# What an Arginine-Rich Helix and a Greasy Loop Ask of a Minibinder

Target, a polyketide cyclase/dehydrase/lipid transport protein from Dermacoccaceae (possibly one domain of it): MSPSAGADRWSHAYDPTSKVFRFSSWHLLPGDPDAFYEELHDIEAWPSWWPQVRSVEPIDDRSGYVAIRSFLPITLRLKLVALVDDSVSRTLRASLDGDLTGWSRFVVQPAGEGSLLHYDQEARVTKPGAASRFAGAARPLLVANHRSMMRTGLRALVRRAG

Starting binder, a 91-residue minibinder: MSSAEEEFIEEAQELTDLLARGVSDAELAARAREFLRRQPGFLSPEQKAELERLVSGEEIDPEEFNFFLFGIIASQLGVEDPARVARELAA

The predicted pose of the binder on its target:
Amino acid sequence: MSPSAGADRWSHAYDPTSKVFRFSSWHLLPGDPDAFYEELHDIEAWPSWWPQVRSVEPIDDRSGYVAIRSFLPITLRLKLVALVDDSVSRTLRASLDGDLTGWSRFVVQPAGEGSLLHYDQEARVTKPGAASRFAGAARPLLVANHRSMMRTGLRALVRRAG
Amino acid sequence: MSSAEEEFIEEAQELTDLLARGVSDAELAARAREFLRRQPGFLSPEQKAELERLVSGEEIDPEEFNFFLFGIIASQLGVEDPARVARELAA
């Protein structure tokens, strides 16, 4: 049995001094890069297709509150503010605040007849009482939680727009 | 970590994703039984019996099911005392 997703590359790093996690990944997706960008751009619709995105509450046309929960027994409540929203470069970058502090970015490019999606995130866990847990024994769980959320979200994205 | 271990973790994570998507209990049970059949020996007999128990009724308790899956993923990743870690993360 083969995987249903295209080829993926994953990397992550953790700086124990700053407690910053960095995630970077590349994904070959079958489908139109503009269609993927448009689906990702519509963050209010994310809860309808991305299971780990439990709710999105708009503040204005550039910001909102997002609740995220995957397999970890923790709900991350974030404020996202759009920093870059560029349909020409198909780039979406947002600041993260609340239970995570940092930023995230999607870039979707043509690749052959499909797309190459590049995801970057740099963030600290700023949920009260949680940061020391993820510095130690729970760190592999945060990495796994991130990969699970991304894998599931991108599979769903392909089903919608691929 | 080996490719087989990664696949096991990914399959367990897929069950948590199905739960989050709100699939029917019947579908979740079917997928959990398929997971039991396909896994390459990473579950203890006690863990297999517990998963069978969790999906044996007409309804699946989503909190118990998710906590079980968290536990097997955490154990496979080498986390000591997954129950304590879960309590600390939830606090």

The site on the target has two main parts. One is a helical surface that includes Arg133, Phe134, Ala138, Pro140, Leu141, Ala144, Ser148, Arg151, Thr152 and Arg155. The other is a set of loops, with Pro51 and Gln52 in one stretch and Arg69, Ser70, Phe71, Leu72, Pro73 and Ile74 in another. Arg54 sits on a neighboring strand. The surface therefore mixes greasy patches with several positive charges.

The binder meets it with helix 1, helix 4 and helix 5. Helix 1 lies near the arginines and the loops, helix 4 presses phenylalanine 70, isoleucine 73 and leucine 77 against hydrophobic residues, and helix 5 adds glutamate 88 and leucine 89 near Arg133.

Both the structures and the binding outcomes here are computed, not measured at the bench. Each mutant is compared with the incumbent, the best design so far, and replaces it only if it is predicted to bind better. Try to guess each outcome before reading on.

## 1. Glutamate 6 to glutamine

Glutamate 6 sits on helix 1 of the binder. In the starting design, our first incumbent, it has no lasting contact with the target. The substitution keeps the side chain's length but removes its negative charge.

Following glutamate 6 to glutamine, predicted binding to the target is essentially unaltered, and the starting design stays the incumbent. Glutamine 6 makes no lasting contact either. A residue that touches nothing probably has little to lose when its charge goes.

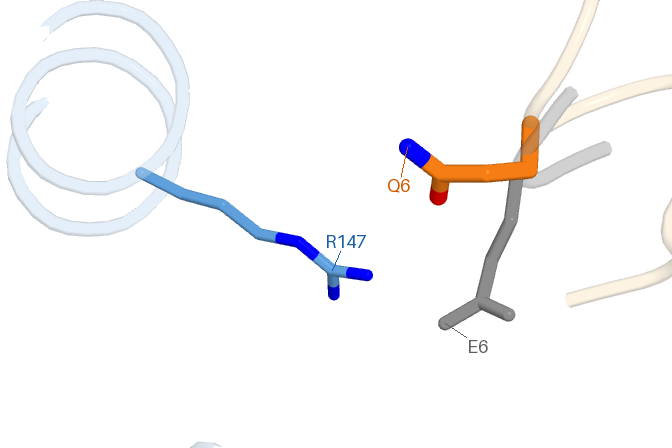
Glutamate 6 to glutamine on the binder, old side chain in gray and new one in orange, with the target's Arg147 in blue. Each close-up shows one of several predicted models, with close polar atoms joined by dashes; the discussion ignores those that don't recur across predictions.

## 2. Alanine 20 to proline, with alanine 86 to methionine

Alanine 20, on helix 1, lightly brushes the target's Pro51 and Arg54. Alanine 86, on helix 5, grazes Pro73. This mutant puts a rigid proline at the first position and a long, flexible methionine at the second.

The variant with proline 20 and methionine 86, scored against the target, shows a large loss in predicted affinity. The incumbent stays. The model finds no trustworthy placement for this mutant, so there are no new contacts to interpret. Proline is a poor fit within a helix and may disturb helix 1, but the two substitutions arrive together and their effects cannot be separated.

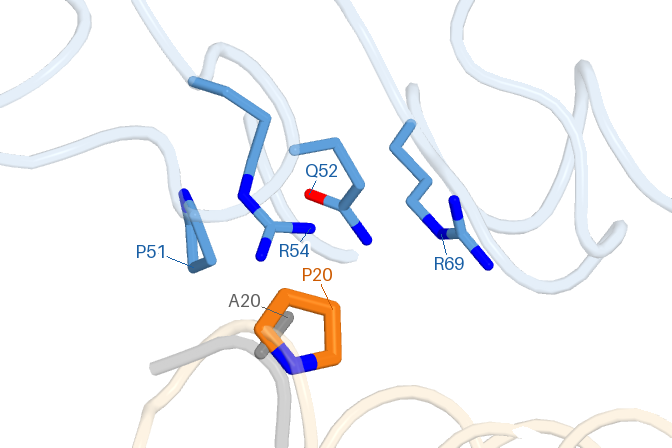
Alanine 20 to proline on the binder, near the target's Pro51, Gln52, Arg54 and Arg69.

## 3. Valine 85 to leucine

Valine 85 is on helix 5, where it makes only slight contact with the target's Ala138 and Leu141. Leucine is also purely hydrophobic, but one carbon larger.

The annotation for the binder reads: valine 85 to leucine makes it bind the target better, by prediction. The mutant becomes the incumbent. Leucine 85 now packs against Arg133 and Ala138. Elsewhere, glutamate 10 loses its salt bridge with Arg151, and glutamine 13 no longer packs against Ser148. A likely reason for the net gain is the larger hydrophobic surface at position 85.

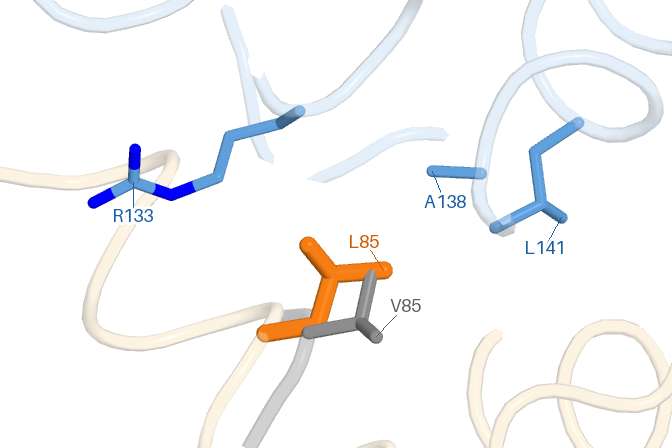
Valine 85 to leucine on the binder, beside the target's Arg133, Ala138 and Leu141.

## 4. Asparagine 66 to glutamine

Asparagine 66, on helix 4, uses its side chain to hydrogen-bond the backbone of the target's Phe71. Glutamine carries the same amide group on a longer arm.

As a result of asparagine 66 to glutamine, predicted affinity decreases, and the incumbent holds its place. The hydrogen bond is not lost but moves to the backbone of Ser70. The longer side chain probably suits this spot less well, even though its chemistry is the same.

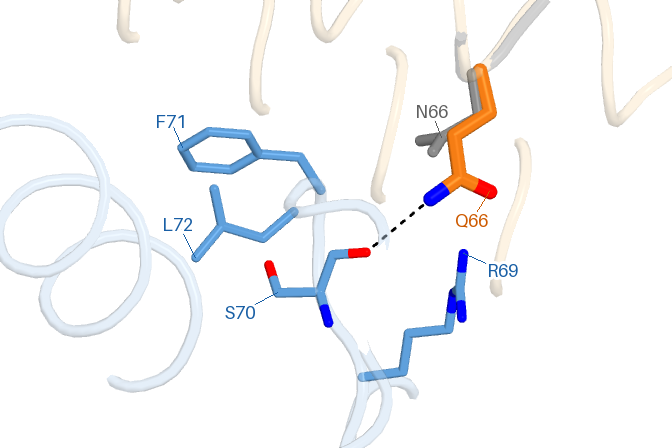
Asparagine 66 to glutamine on the binder, with the target's Arg69, Ser70, Phe71 and Leu72.

## 5. Phenylalanine 70 to leucine, with glutamate 88 to alanine

Phenylalanine 70, on helix 4, packs against the target's Leu72 and Pro73. Glutamate 88, on helix 5, forms a salt bridge with Arg133. The mutant swaps an aromatic ring for a smaller aliphatic side chain, and a charged side chain for a small neutral one.

Following these two substitutions, predicted binding to the target is greatly reduced. The incumbent is unchanged. The model no longer docks the mutant reliably, so its contacts cannot be read. Lost ring packing and a lost charge pair are both plausible causes, and this mutant alone cannot divide the blame.

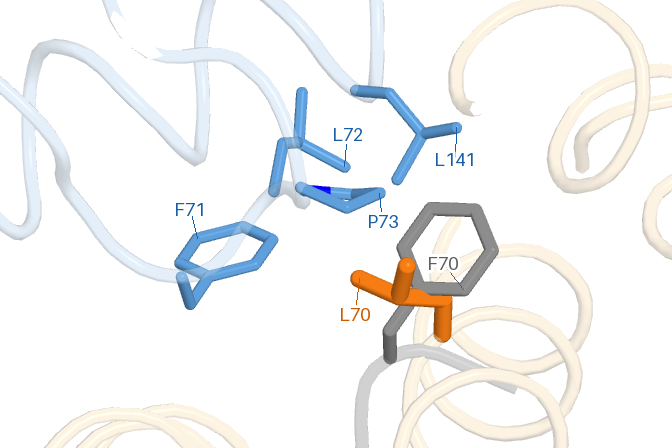
Phenylalanine 70 to leucine on the binder, facing the target's Phe71, Leu72, Pro73 and Leu141.

## 6. Glutamate 10 to aspartate

Glutamate 10 is on helix 1. In the current incumbent it only skims the target's Arg151. Aspartate keeps the negative charge but is one carbon shorter.

The variant with aspartate 10, scored against the target, shows a loss in predicted affinity, so glutamate 10 stays in the incumbent. Aspartate 10 skims Arg151 just as its predecessor does. The contacts do not explain the loss.

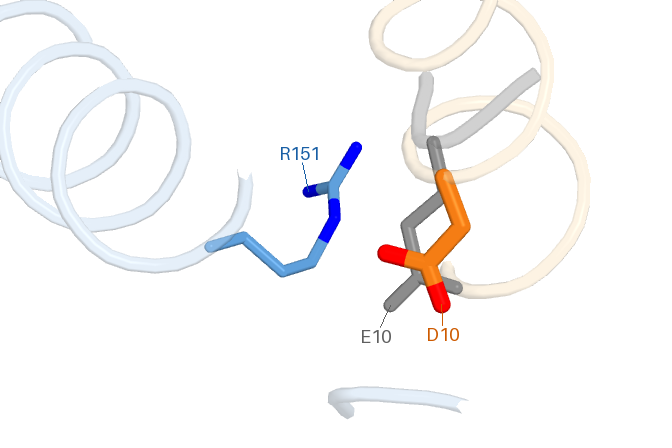
Glutamate 10 to aspartate on the binder, near the target's Arg151.

## 7. Phenylalanine 70 to tyrosine

This mutant returns to phenylalanine 70, which packs against the target's Leu72 and Pro73. Tyrosine keeps the aromatic ring and adds a polar hydroxyl group.

The annotation for the binder reads: phenylalanine 70 to tyrosine makes it bind the target much worse, by prediction. The incumbent keeps its phenylalanine. Again the model offers no dependable pose, so no new contacts can be listed. The added hydroxyl is probably unwelcome among hydrophobic neighbors.

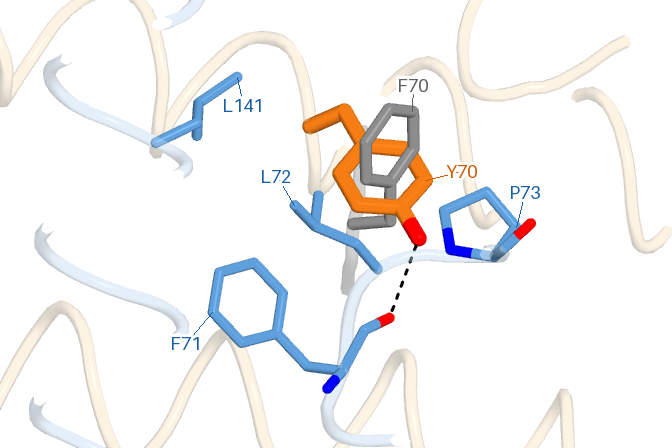
Phenylalanine 70 to tyrosine on the binder, with the target's Phe71, Leu72, Pro73 and Leu141.

## 8. Aspartate 17 to asparagine, with alanine 20 to histidine

Both positions are on helix 1. Aspartate 17 hydrogen-bonds the target's Ser148 and Thr152, while alanine 20 lightly touches Pro51. The mutant removes a negative charge at position 17 and places a larger, polar ring at position 20.

As a result of the paired substitutions, predicted affinity increases, and the mutant becomes the incumbent. Asparagine 17 now packs against Pro51 and Gln52. Histidine 20 packs against Arg69, and its side chain hydrogen-bonds the backbone of Ser70. Other binder residues gain too: glutamate 6 forms a salt bridge with Arg147, glutamate 10 forms one with Arg155, and asparagine 66 hydrogen-bonds Arg69. The new polar and charged contacts may account for the gain, but neither substitution can claim it alone.

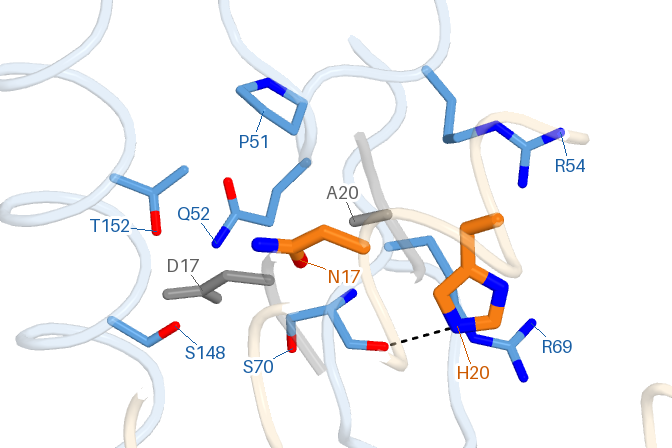
Aspartate 17 to asparagine and alanine 20 to histidine on the binder, with the target's Pro51, Gln52, Arg54, Arg69, Ser70, Ser148 and Thr152.

## 9. Leucine 89 to isoleucine

Leucine 89, on helix 5, packs against the target's Pro73, Arg133 and Phe134. Isoleucine has the same number of carbons, branched differently.

Following leucine 89 to isoleucine, predicted binding to the target is essentially unaltered, and the incumbent remains. Isoleucine 89 keeps Pro73 and Phe134 but exchanges Arg133 for Ile74. The two side chains are equal in size and equally greasy, which probably explains the tie.

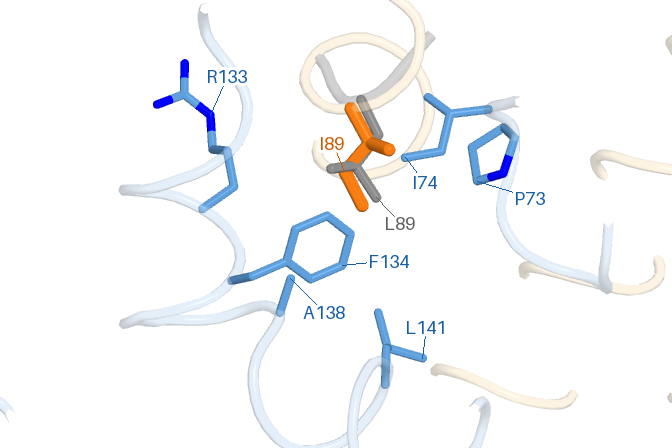
Leucine 89 to isoleucine on the binder, near the target's Pro73, Ile74, Arg133, Phe134, Ala138 and Leu141.

## 10. Glutamate 88 to arginine

Glutamate 88, on helix 5, packs against the target's Arg133 and forms a salt bridge with it. The substitution reverses the charge.

The variant with arginine 88, scored against the target, shows a large loss in predicted affinity. Glutamate 88 stays in the incumbent. No reliable docked arrangement emerges for the mutant. The likely problem is simple: a positive side chain now faces a positive Arg133, so attraction gives way to repulsion.

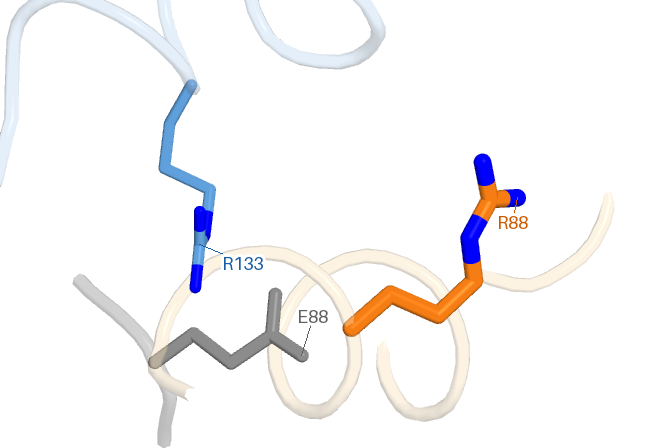
Glutamate 88 to arginine on the binder, laid onto the earlier design's pose, with the target's Arg133.

## 11. Threonine 16 to methionine, with leucine 85 to tyrosine

Threonine 16, on helix 1, packs against the target's Phe71. Leucine 85, on helix 5, packs against Arg133 and Ala138. Both replacements are larger, and tyrosine also brings a ring and a hydroxyl group.

The annotation for the binder reads: methionine 16 and tyrosine 85 together make it bind the target much worse, by prediction. The incumbent stands. The docked position is too uncertain to yield contacts. Added bulk may be hard to fit at one or both sites, but the pair does not show which one matters.

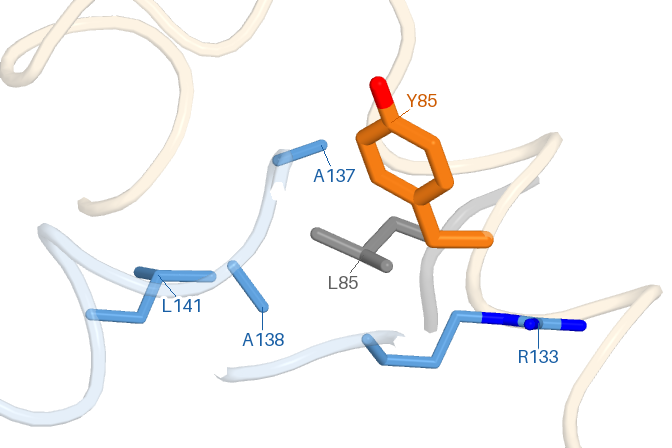
Leucine 85 to tyrosine on the binder, laid onto the earlier design's pose, with the target's Arg133, Ala137, Ala138 and Leu141.

## 12. Glutamine 13 to glutamate, with histidine 20 to phenylalanine

Glutamine 13, on helix 1, packs against the target's Phe71 and Ser148. Histidine 20 packs against Arg69 and hydrogen-bonds the backbone of Ser70. The mutant adds a negative charge at position 13 and replaces a polar ring with a hydrophobic one at position 20.

As a result of these two substitutions, predicted affinity decreases, and the incumbent is retained. Yet glutamate 13 keeps its packing and adds a hydrogen bond to Ser148 and a salt bridge with Arg151. Phenylalanine 20 packs against Arg54 and Arg69, and its backbone hydrogen-bonds Arg54. On paper this looks like a richer interface, so the contacts do not explain the loss.

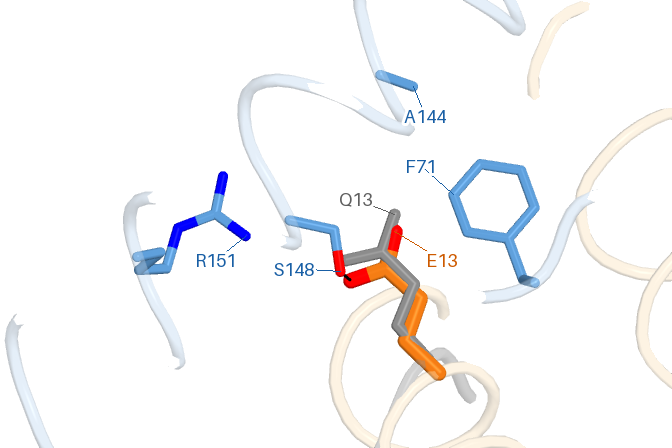
Glutamine 13 to glutamate on the binder, with the target's Phe71, Ala144, Ser148 and Arg151.

## 13. Leucine 85 to isoleucine

Leucine 85, on helix 5, packs against the target's Arg133 and Ala138. Isoleucine matches it in size and hydrophobicity but differs in shape.

Following leucine 85 to isoleucine, predicted binding to the target is essentially unaltered, and the incumbent keeps leucine. Isoleucine 85 makes only light contact with Ala137, Ala138 and Leu141, and the binder's alanine 74 stops packing against Leu141. Similar size and greasiness probably keep the two designs level despite the looser contacts.

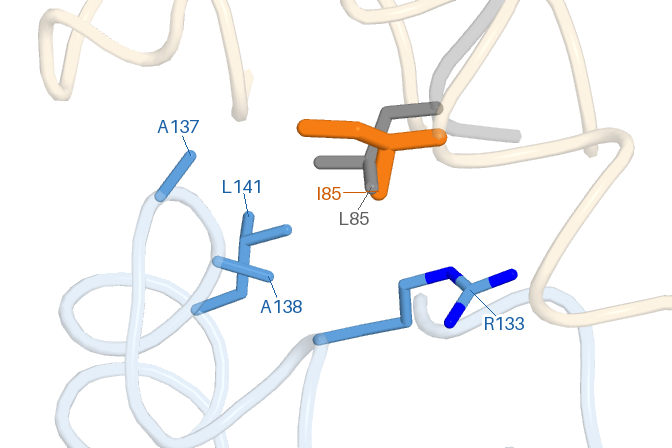
Leucine 85 to isoleucine on the binder, beside the target's Arg133, Ala137, Ala138 and Leu141.

## 14. Leucine 89 to arginine

Leucine 89 packs against the target's Pro73, Arg133 and Phe134. Here a long, positively charged side chain takes its place.

The variant with arginine 89, scored against the target, shows a large loss in predicted affinity. The incumbent holds. The model cannot place the mutant with confidence. A positive charge is probably a poor match for greasy neighbors and for nearby Arg133.

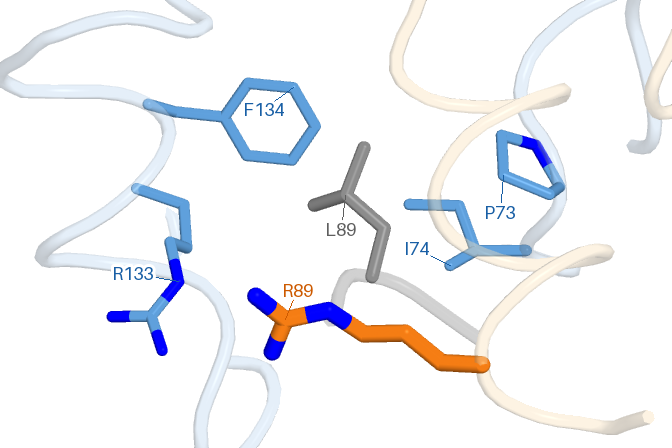
Leucine 89 to arginine on the binder, laid onto the earlier design's pose, with the target's Pro73, Ile74, Arg133 and Phe134.

## 15. Glutamate 6 to lysine, with alanine 90 to aspartate

In the current incumbent, glutamate 6 forms a salt bridge with the target's Arg147. Alanine 90, near the end of helix 5, just grazes Pro73. The mutant reverses the charge at position 6 and adds a negative charge at position 90.

The annotation for the binder reads: lysine 6 and aspartate 90 together make it bind the target much worse, by prediction. The incumbent stays. Neither new residue holds a lasting contact, and asparagine 66 loses its hydrogen bond to Arg69. Lysine near the target's arginines is a plausible culprit, but aspartate 90 cannot be cleared.

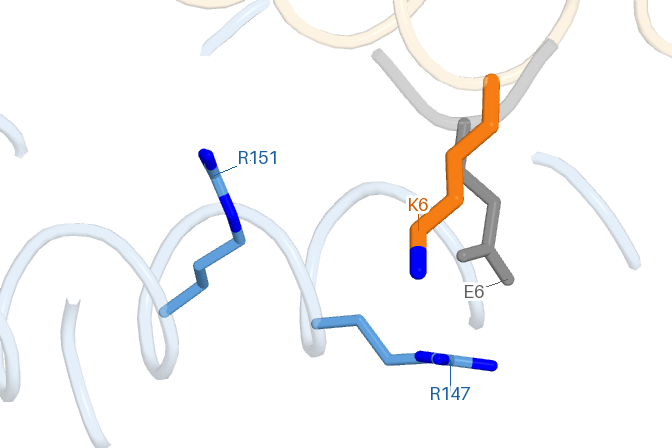
Glutamate 6 to lysine on the binder, near the target's Arg147 and Arg151.

## 16. Glutamate 10 to aspartate, in the current incumbent

This is the same substitution as in section 6, but its surroundings have changed: the incumbent now carries asparagine 17 and histidine 20. Glutamate 10 forms a salt bridge with the target's Arg155.

As a result of glutamate 10 to aspartate, predicted affinity increases by a large margin, and the mutant becomes the incumbent. Aspartate 10 forms salt bridges with both Arg151 and Arg155 and hydrogen-bonds Ser148. Glutamate 6 now packs against Arg151, and glutamine 13 reaches Gln52 and Ser70. There are costs: histidine 20 loses its hydrogen bond to the backbone of Ser70, and asparagine 66 loses its bond to the backbone of Phe71. Pairing one acid with two arginines is a likely source of the gain.

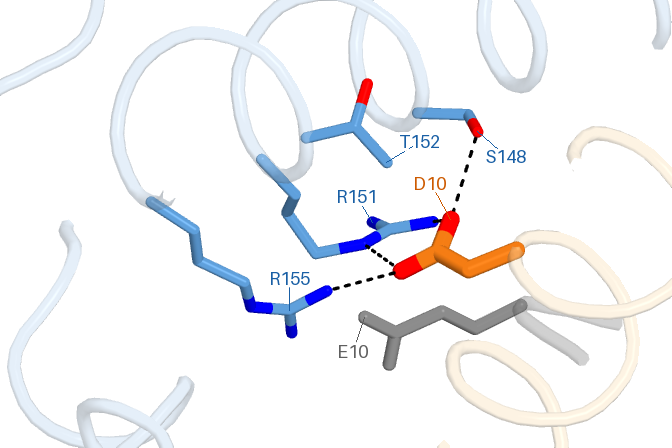
Glutamate 10 to aspartate on the binder, with the target's Ser148, Arg151, Thr152 and Arg155.

## The overall best design

The last incumbent is the best of the series, and its predicted affinity is far above that of the starting design. It carries four substitutions: glutamate 10 to aspartate, aspartate 17 to asparagine, alanine 20 to histidine and valine 85 to leucine.

Final binder: MSSAEEEFIDEAQELTNLLHRGVSDAELAARAREFLRRQPGFLSPEQKAELERLVSGEEIDPEEFNFFLFGIIASQLGVEDPARLARELAA

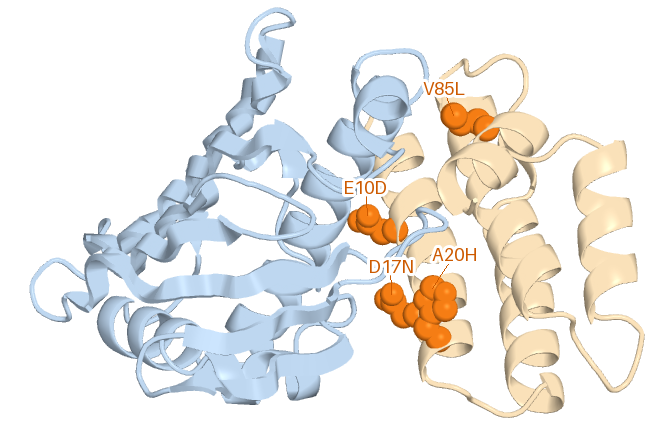
The whole final complex, with the target in pale blue, the binder in pale orange, and the side chains that differ from the start as orange spheres.

## What this target wants from a binder

The predictions favor acids opposite the target's arginines. Glutamate 88 faces Arg133, and arginine in its place is predicted to be very costly. Aspartate 10 engages Arg151 and Arg155, while glutamate 6 pairs with Arg151 in the final model. Lysine at position 6 appears in a much weaker mutant, though with a second change alongside it.

They also favor hydrophobic side chains against the greasy surface. Position 70 wants phenylalanine: tyrosine alone fails badly, and leucine does so in a double mutant. Position 89 accepts leucine or isoleucine but not arginine. Position 85 prefers leucine to valine and tolerates isoleucine, while the tyrosine result is clouded by its partner.

At position 66, asparagine is favored over the longer glutamine. Asparagine 17 and histidine 20 help as a pair, with their separate shares unknown. Proline at position 20 is best avoided, though that evidence also comes from a double mutant.

The broadest lesson is about context. Glutamate 10 to aspartate is predicted to hurt in one background and help greatly in another, so a substitution that fails once may deserve a second look after its neighbors change.